The target is the transcription regulator PadR N-terminal domain-containing protein from Bacteroidota.

Target sequence, which may be one domain of the protein: MSEYSLGSLEETILVIVLMKEESYGVEIAKVYENHVKQSISLPAIHIVLKRLEKKGLVKSSFGEPTPERGGKRKKYYQGTPAGYRIAQELQQRRSEMWSLVPKTSLQYGLI

Starting nanobody, numbered sequentially along the chain: EVQLVESGGGVVQPGGSLRLSCVASRIDIGNSAIAWYRQTPGNQRDWLATIFFNGFTSYADSVKGRFTVSRDNAKNTVYLQMNSLRPEDTALYYCRDMATDYWGQGTLVTVSS

Modelled complex:
């Protein structure tokens, strides 16, 4: 499969999208801040999601209108099969690289 | 020709428990993202839970705390442990391989009093 060049933020956001069947930008930002312990703006999230969508790793759709938004539809995001495959490949490559480290170097709680 | 075969469905009273199995062939579930869905007649399939290739798990709010997804790599099997079952949990339950978009045939769970 093609080798995608994903930045650290893109990979993190991709994984967050894959966690659930579907996610809204606000939810993604909340999960990011809870786990990364850094704030992130909604515009930054949407920029990354747009890049991931151009790469075919996520897709966007519009949800049902809600009273909280005055009847306006929210945009939500889902992982694609390619997104799941790329996340799997990235994790496999990390595992392969760590397997090259001698076992004695890892005995103190490293991966 | 990936295959996923669900089993473990049956009839149970409210408050009861069941464990569903999803046995895979032609893929290594230890390196796969496998999800459980359910479907009631006339409705779309609803996502319930996913277990990822690194062992991380995620749950829909409707089942969090009651359902647990796990796997046994040696048996190439993913499980869904369902506790505190309610009549609303009556459905056909499917497993899905997220990277290939292959679905199993489903196993029926009926919760009735």
């Amino acid at each position: 499969m093609s080798e995608y060049s994903l930045g650290s933020l893109e990979e993190t956001i991709l994984v967050i999208v894959l966690m659930k069947e579907e996610s809204y930008g606000v939810e993604i930002a909340k999960v990011y801040e809870n786990h990364v312990k850094q704030s992130i703006s909604l515009p930054a999230i949407h920029i990354v999601l747009k890049r991931l969508e151009k790469k075919g790793l996520v897709k966007s759709s519009f949800g049902e209108p809600t009273p909280e938004r005055g009847g306006k539809r929210k945009k939500y995001y889902q992982g694609t099969p390619a997104g799941y495959r790329i996340a799997q490949e990235l994790q496999q490559r990390r595992s392969e690289m760590w397997s090259l480290v001698p076992k004695t170097s890892l005995q103190y709680g490293l991966i | 020709e990936v295959q996923l075969v669900e089993s473990g469905g049956g009839v149970v009273q409210p408050g009861g428990s069941l464990r569903l199995s999803c046995v895979a062939s032609r893929i290594d579930i230890g390196n796969s993202a496998i999800a459980w869905y359910r479907q009631t007649p006339g409705n779309q399939r609803d996502w319930l839970a996913t277990i990822f290739f690194n062992g991380f798990t995620s749950y829909a709010d409707s089942v969090k705390g009651r359902f647990t997804v796990s796997r046994d790599n040696a048996k190439n099997t993913v499980y869904l442990q369902m506790n505190s079952l309610r009549p609303e949990d009556t459905a056909l339950y499917y497993c899905r391989d997220m990277a290939t978009d292959y679905w199993g045939q489903g196993t029926l769970v009926t919760v009735s009093s």

All structures and outcomes described here are computed, and none has been confirmed by experiment.

Consider first A99L, which is predicted to worsen binding greatly. In the starting design, Ala99 of CDR3 rests against the target's Tyr84 and Arg85, and its backbone forms a hydrogen bond to Arg85. With leucine, no reliable binding arrangement emerges. The larger side chain may be hard to accommodate in this sequence, and the starting design is kept.

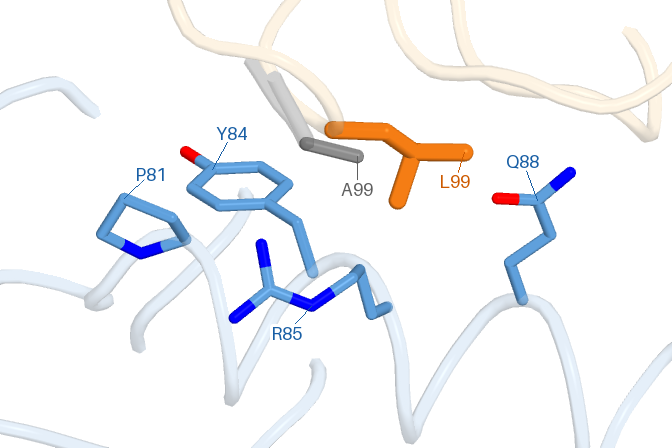
A99L laid onto the earlier pose, with the old side chain in gray, the new one in orange and the target's Pro81, Tyr84, Arg85 and Gln88 in blue. The close-ups each come from a single predicted structure, whose polar contacts are dashed; some don't hold up in repeat predictions, and the text doesn't count them.

With R96Q, the binder is expected to bind much less tightly, and the complex can no longer be modelled with confidence. The binder's Arg96 has no consistent contact with the target in the starting design, so the contacts do not explain the loss. Its positive charge may matter, or it may support the neighbouring CDR3 loop. Arginine stays.

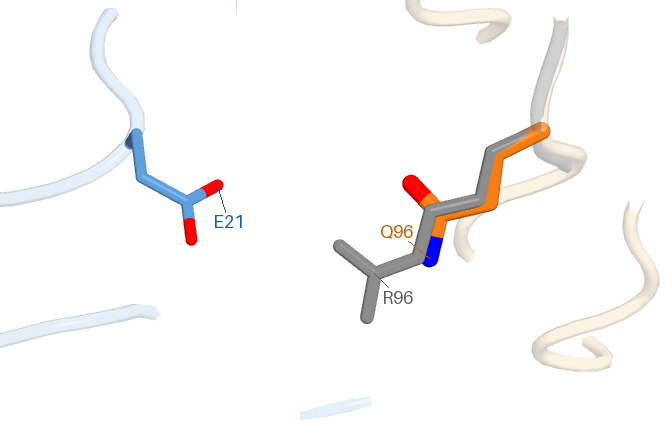
R96Q laid onto the earlier pose, with the target's Glu21.

The third trial makes the change M98K, and the computed verdict is that it stabilizes binding. Met98 in CDR3 lies against the target's Tyr84. Lysine preserves that contact and adds a salt bridge to the target's Glu21. The gain probably comes from pairing a long, flexible hydrocarbon stem, suited to an aromatic ring, with a positive tip that reaches the acid. This variant becomes the best design so far.

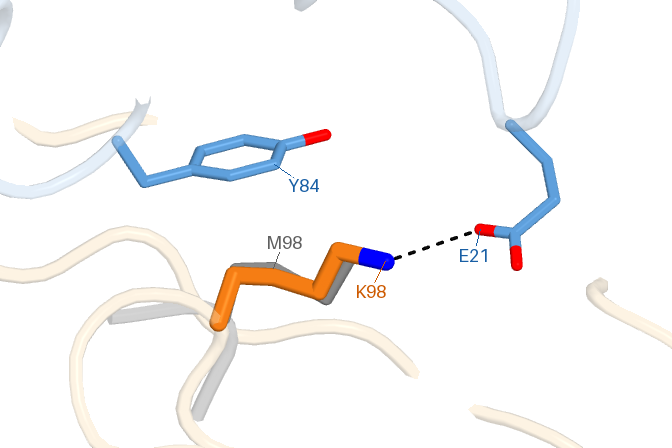
M98K with the target's Glu21 and Tyr84.

What F52Y does to predicted binding, relative to that design, is reduce it sharply. Phe52 in CDR2 sits against the target's Leu18 and Met19, whereas the tyrosine variant finds no convincing placement. The only addition is a hydroxyl group, which suggests that this greasy patch lacks either the room or a hydrogen-bonding partner for it. The change is dropped.

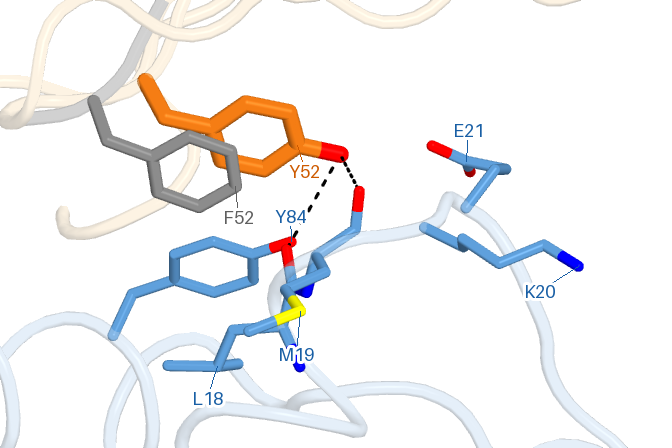
F52Y with the target's Leu18, Met19, Lys20, Glu21 and Tyr84.

In this binder, N31R and F52L together boost predicted binding. Position 31 in CDR1 forms a hydrogen bond to the target's Gln88 through its backbone, and this survives the switch to arginine. The smaller Leu52 remains hydrophobic and keeps the contact with Leu18, though it gives up Met19. The contacts offer no obvious reason for the gain, and neither change can be credited alone. Both join Lys98 in the best design so far.

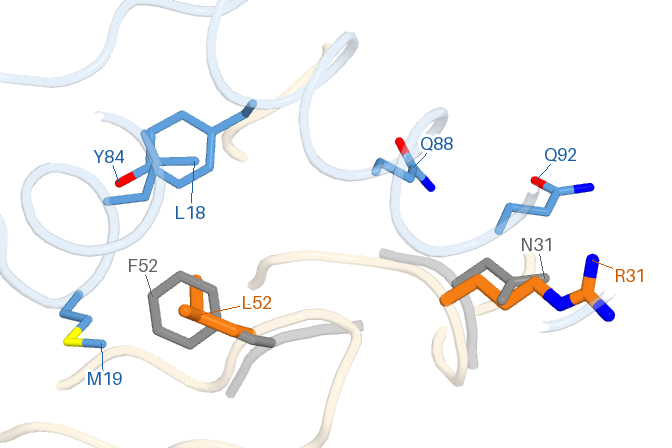
N31R and F52L with the target's Leu18, Met19, Tyr84, Gln88 and Gln92.

Carrying F53K, the binder forms a modelled interaction far weaker than that of the best design so far. Phe53 in CDR2 covers Ala87, Gln88 and Gln91 on a target helix, and with lysine the binder has no dependable position. A slender, charged side chain is presumably a poor substitute for a broad ring lying across these residues. Phenylalanine is retained.

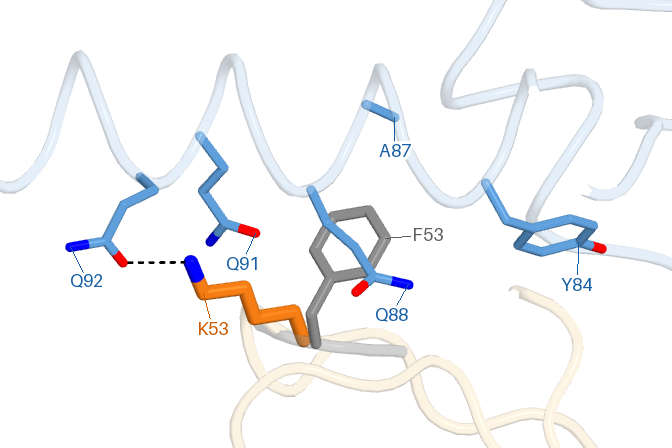
F53K with the target's Tyr84, Ala87, Gln88, Gln91 and Gln92.

Consider next R31D with L52F, a pair predicted to worsen binding. Asp31 only grazes the target's Gln88, without the backbone hydrogen bond that Arg31 makes. The restored Phe52 touches Leu18, Met19 and Tyr84, but elsewhere the binder's Phe56 loses Met19 and its Ala99 loses Tyr84. Wider contact at one position can thus come with losses at others, although the two changes cannot be separated here. Neither is kept.

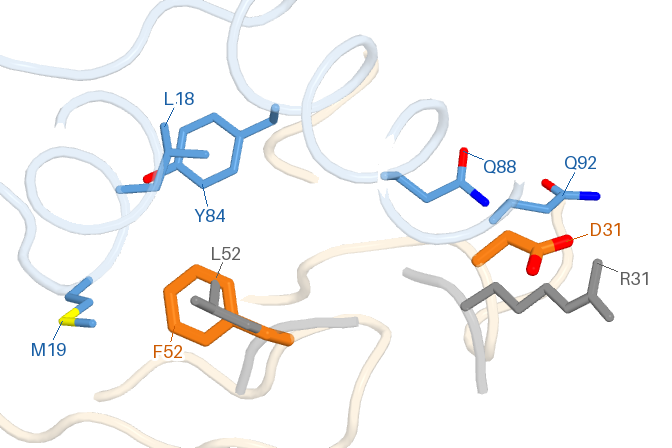
R31D and L52F with the target's Leu18, Met19, Tyr84, Gln88 and Gln92.

With L52K, the binder appears in the prediction to bind far less tightly. Leu52 rests on the target's Leu18, while the lysine variant cannot be placed with any certainty. Burying a charge against nonpolar side chains is costly, and this result, like the one for tyrosine, suggests that the position needs a wholly nonpolar residue. Leucine stays.

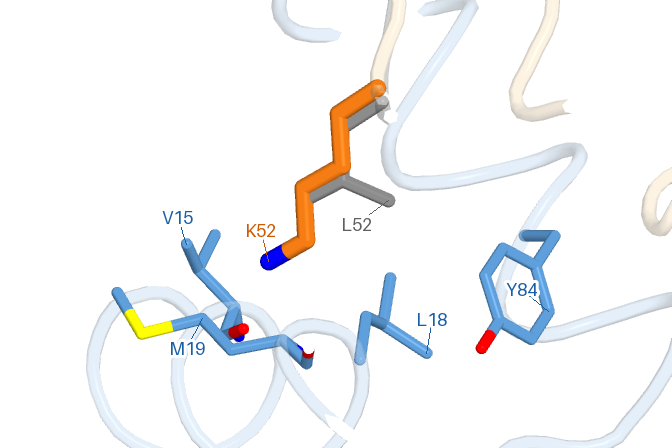
L52K laid onto the earlier pose, with the target's Val15, Leu18, Met19 and Tyr84.

The ninth trial combines L52A and F53I, and the computed verdict is a strong destabilization of binding. No trustworthy complex replaces the one in which Leu52 meets the target's Leu18 and Phe53 spans Ala87, Gln88 and Gln91. Both new residues are nonpolar but smaller, so size and shape probably matter as well. Either could be responsible, and both are discarded.

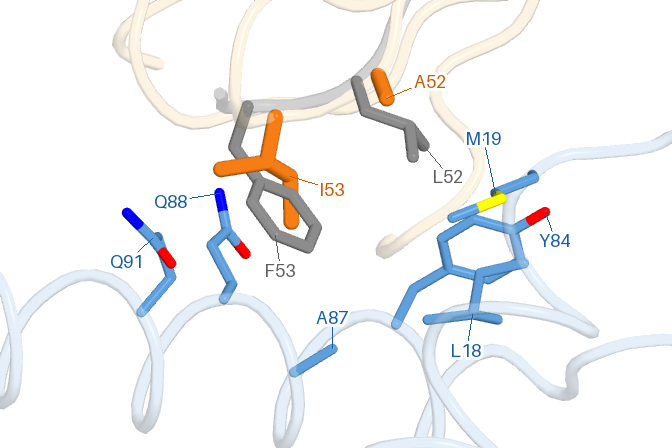
L52A and F53I with the target's Leu18, Met19, Tyr84, Ala87, Gln88 and Gln91.

What A99L does to predicted binding, now that the binder carries Arg31, Leu52 and Lys98, is improve it. Leu99 keeps alanine's contacts with the target's Tyr84 and Arg85, including the backbone hydrogen bond, and extends to Gln88. Meanwhile the binder's Leu52 trades Leu18 for Tyr84, and its Arg31 loses the hydrogen bond to Gln88.

The same change is strongly unfavorable in the first trial, so its effect depends on the surrounding sequence. The intervening changes may let the binder settle in a way that makes room for leucine, though which of them matters is unknown. Leu99 is carried forward in the best design so far.

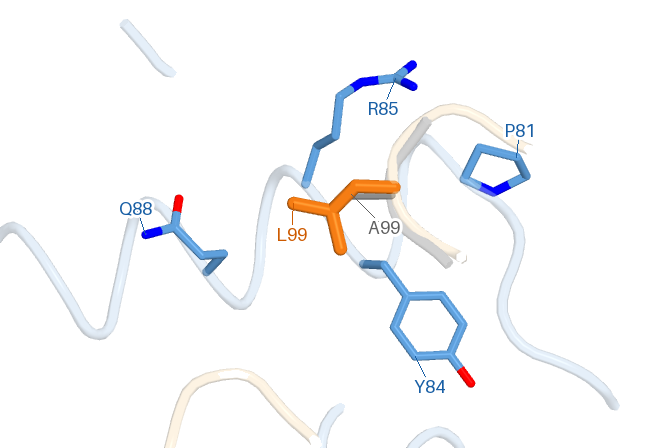
A99L with the target's Pro81, Tyr84, Arg85 and Gln88.

In this binder, F53L greatly reduces predicted binding. Leucine holds on to the target's Gln88 but loses Ala87 and Gln91. Although the framework residue Trp47 picks up the target's Lys20, in CDR3 Leu99 parts from Gln88 and Asp101 from Pro81. Taken with the lysine and isoleucine variants, this suggests that the breadth of the ring helps seat the whole binder. Phe53 remains.

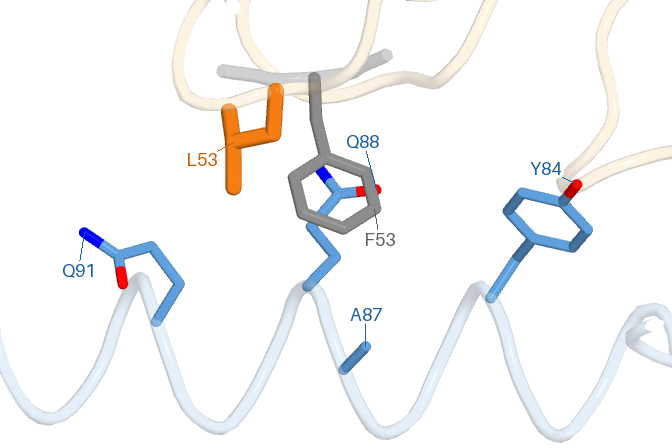
F53L with the target's Tyr84, Ala87, Gln88 and Gln91.

Carrying K98F and L99D, the binder has a much weaker computed interaction than the best design so far, with no well-defined arrangement on the target. Phenylalanine cannot form the salt bridge that Lys98 makes with the target's Glu21. Aspartate puts a charge where Leu99 lies along Tyr84, Arg85 and Gln88, and the nearby arginine evidently does not rescue the pair. Blame cannot be divided between the changes, and neither is adopted.

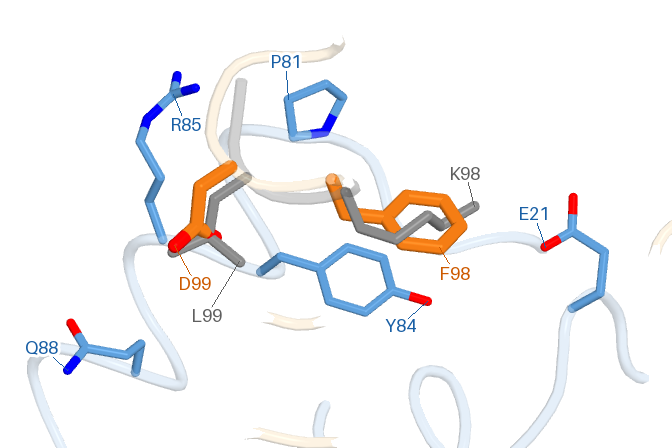
K98F and L99D laid onto the earlier pose, with the target's Glu21, Pro81, Tyr84, Arg85 and Gln88.

Consider F56D, which is expected to worsen binding considerably. Phe56 in CDR2 lies against the target's Met19, whereas aspartate makes no lasting contact. The binder's Leu52 also loses Tyr84, and its Asp101 loses Pro81. Methionine pairs well with aromatic rings, and a short, charged side chain probably has little to offer it. Phe56 is kept.

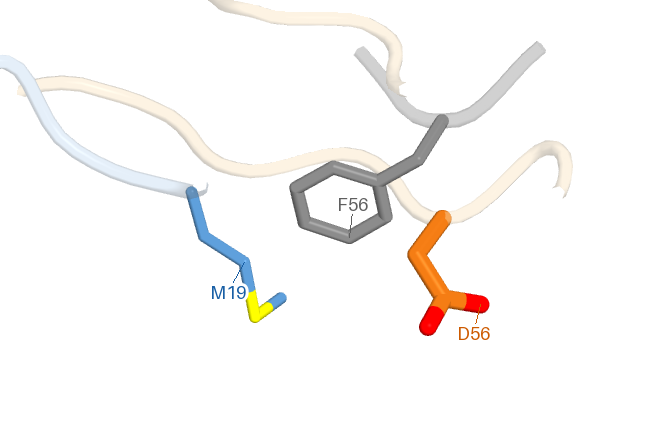
F56D with the target's Met19.

With R31P and F56Y, the binder is predicted to bind much less tightly. Pro31 sits against the target's Gln88, where Arg31 now only brushes Gln88 and Gln92, and Tyr56 keeps the contact with Met19. Elsewhere the binder's Trp47 gains Lys20 and its Leu99 loses Gln88. These modest shifts do not account for so large a drop. Proline may constrain CDR1, or the hydroxyl may be poorly accommodated, and both changes are set aside.

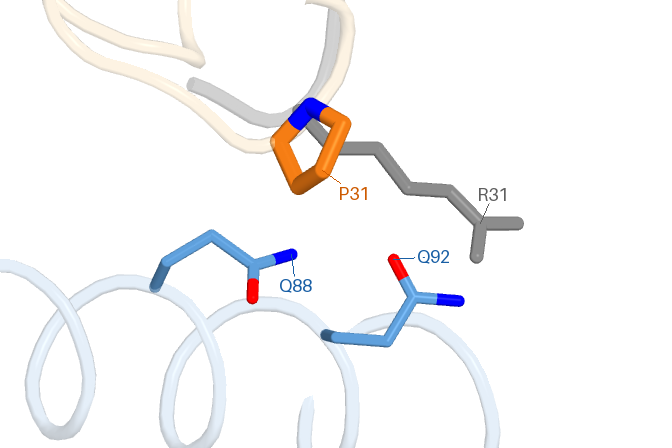
R31P with the target's Gln88 and Gln92.

The fifteenth trial makes the change K98I, which the prediction finds strongly destabilizing for binding. Lys98 engages the target's Glu21 and Tyr84, but the isoleucine variant yields no credible complex. The missing charge is probably only part of the reason, since uncharged methionine supports a complex in the starting design. A shorter side chain that branches near the backbone may also fit poorly against Tyr84. Lysine stays.

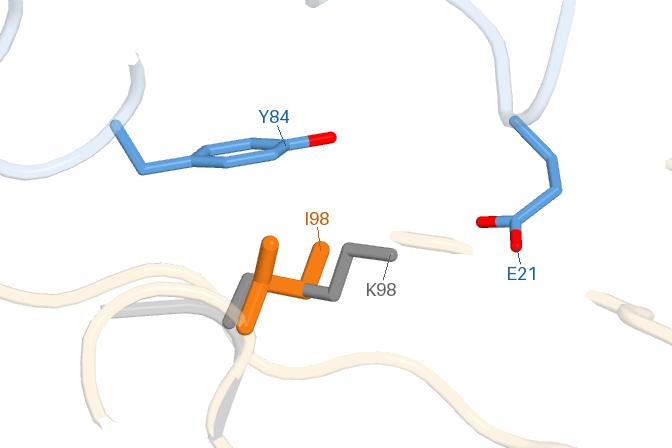
K98I laid onto the earlier pose, with the target's Glu21 and Tyr84.

What A33V does to modelled binding is reduce it greatly. Valine in CDR1 touches the target's Tyr84 just as Ala33 does, but the binder's Leu99 loses Gln88 and its Asp101 loses Pro81. The extra bulk plausibly acts as a wedge that holds CDR3 away from the helix. Alanine is retained.

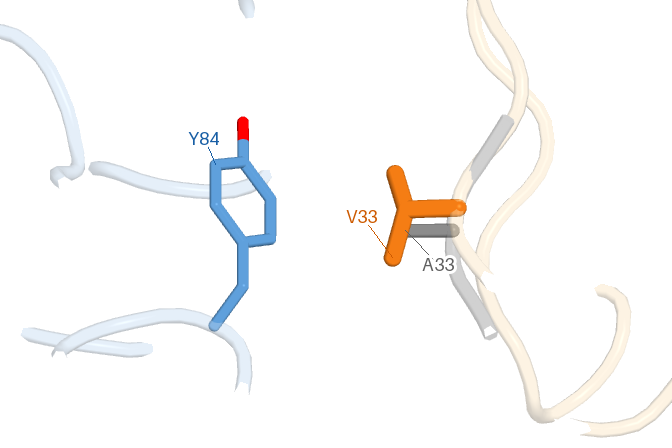
A33V with the target's Tyr84.

The best design overall is that of the tenth trial, which carries N31R, F52L, M98K and A99L. It is predicted to bind far better than the starting design, although its modelled interface is only moderately certain.

Final sequence: EVQLVESGGGVVQPGGSLRLSCVASRIDIGRSAIAWYRQTPGNQRDWLATILFNGFTSYADSVKGRFTVSRDNAKNTVYLQMNSLRPEDTALYYCRDKLTDYWGQGTLVTVSS

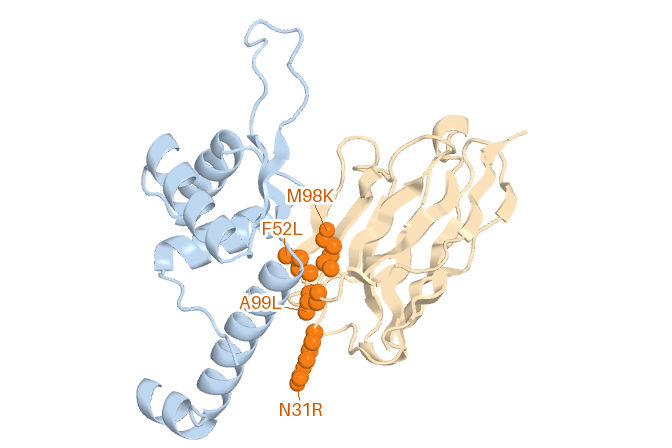
The whole final complex, with the target in pale blue, the binder in pale orange and the side chains that differ from the start as orange spheres.

The predictions favor a binder that surrounds the target's Tyr84 with closely fitted side chains: a small alanine at 33, a nonpolar leucine at 52, the stem of a lysine at 98 and a leucine at 99. That last leucine also lies along Arg85 and Gln88, but it is favored only with the other changes in place. On the same helical stretch, the broad ring of the binder's Phe53 covers Ala87, Gln88 and Gln91, while its Asn54 meets Gln91 and its Asp101 meets Pro81.

The target's Glu21 favors positive and hydrogen-bonding partners. In the final model it forms salt bridges with the binder's Lys98 and Arg96 and a hydrogen bond with the framework residue Tyr37, with Trp47 alongside. The target's Met19 is served by the ring of Phe56 and by a hydrogen bond from Ser58 to its backbone. Arg31 is carried along, but its own contribution is never isolated.

The predictions disfavor polar or charged groups at binder position 52, loss of the ring at 53, an acid at 56, extra bulk at 33, glutamine in place of Arg96 and a branched nonpolar residue in place of Lys98.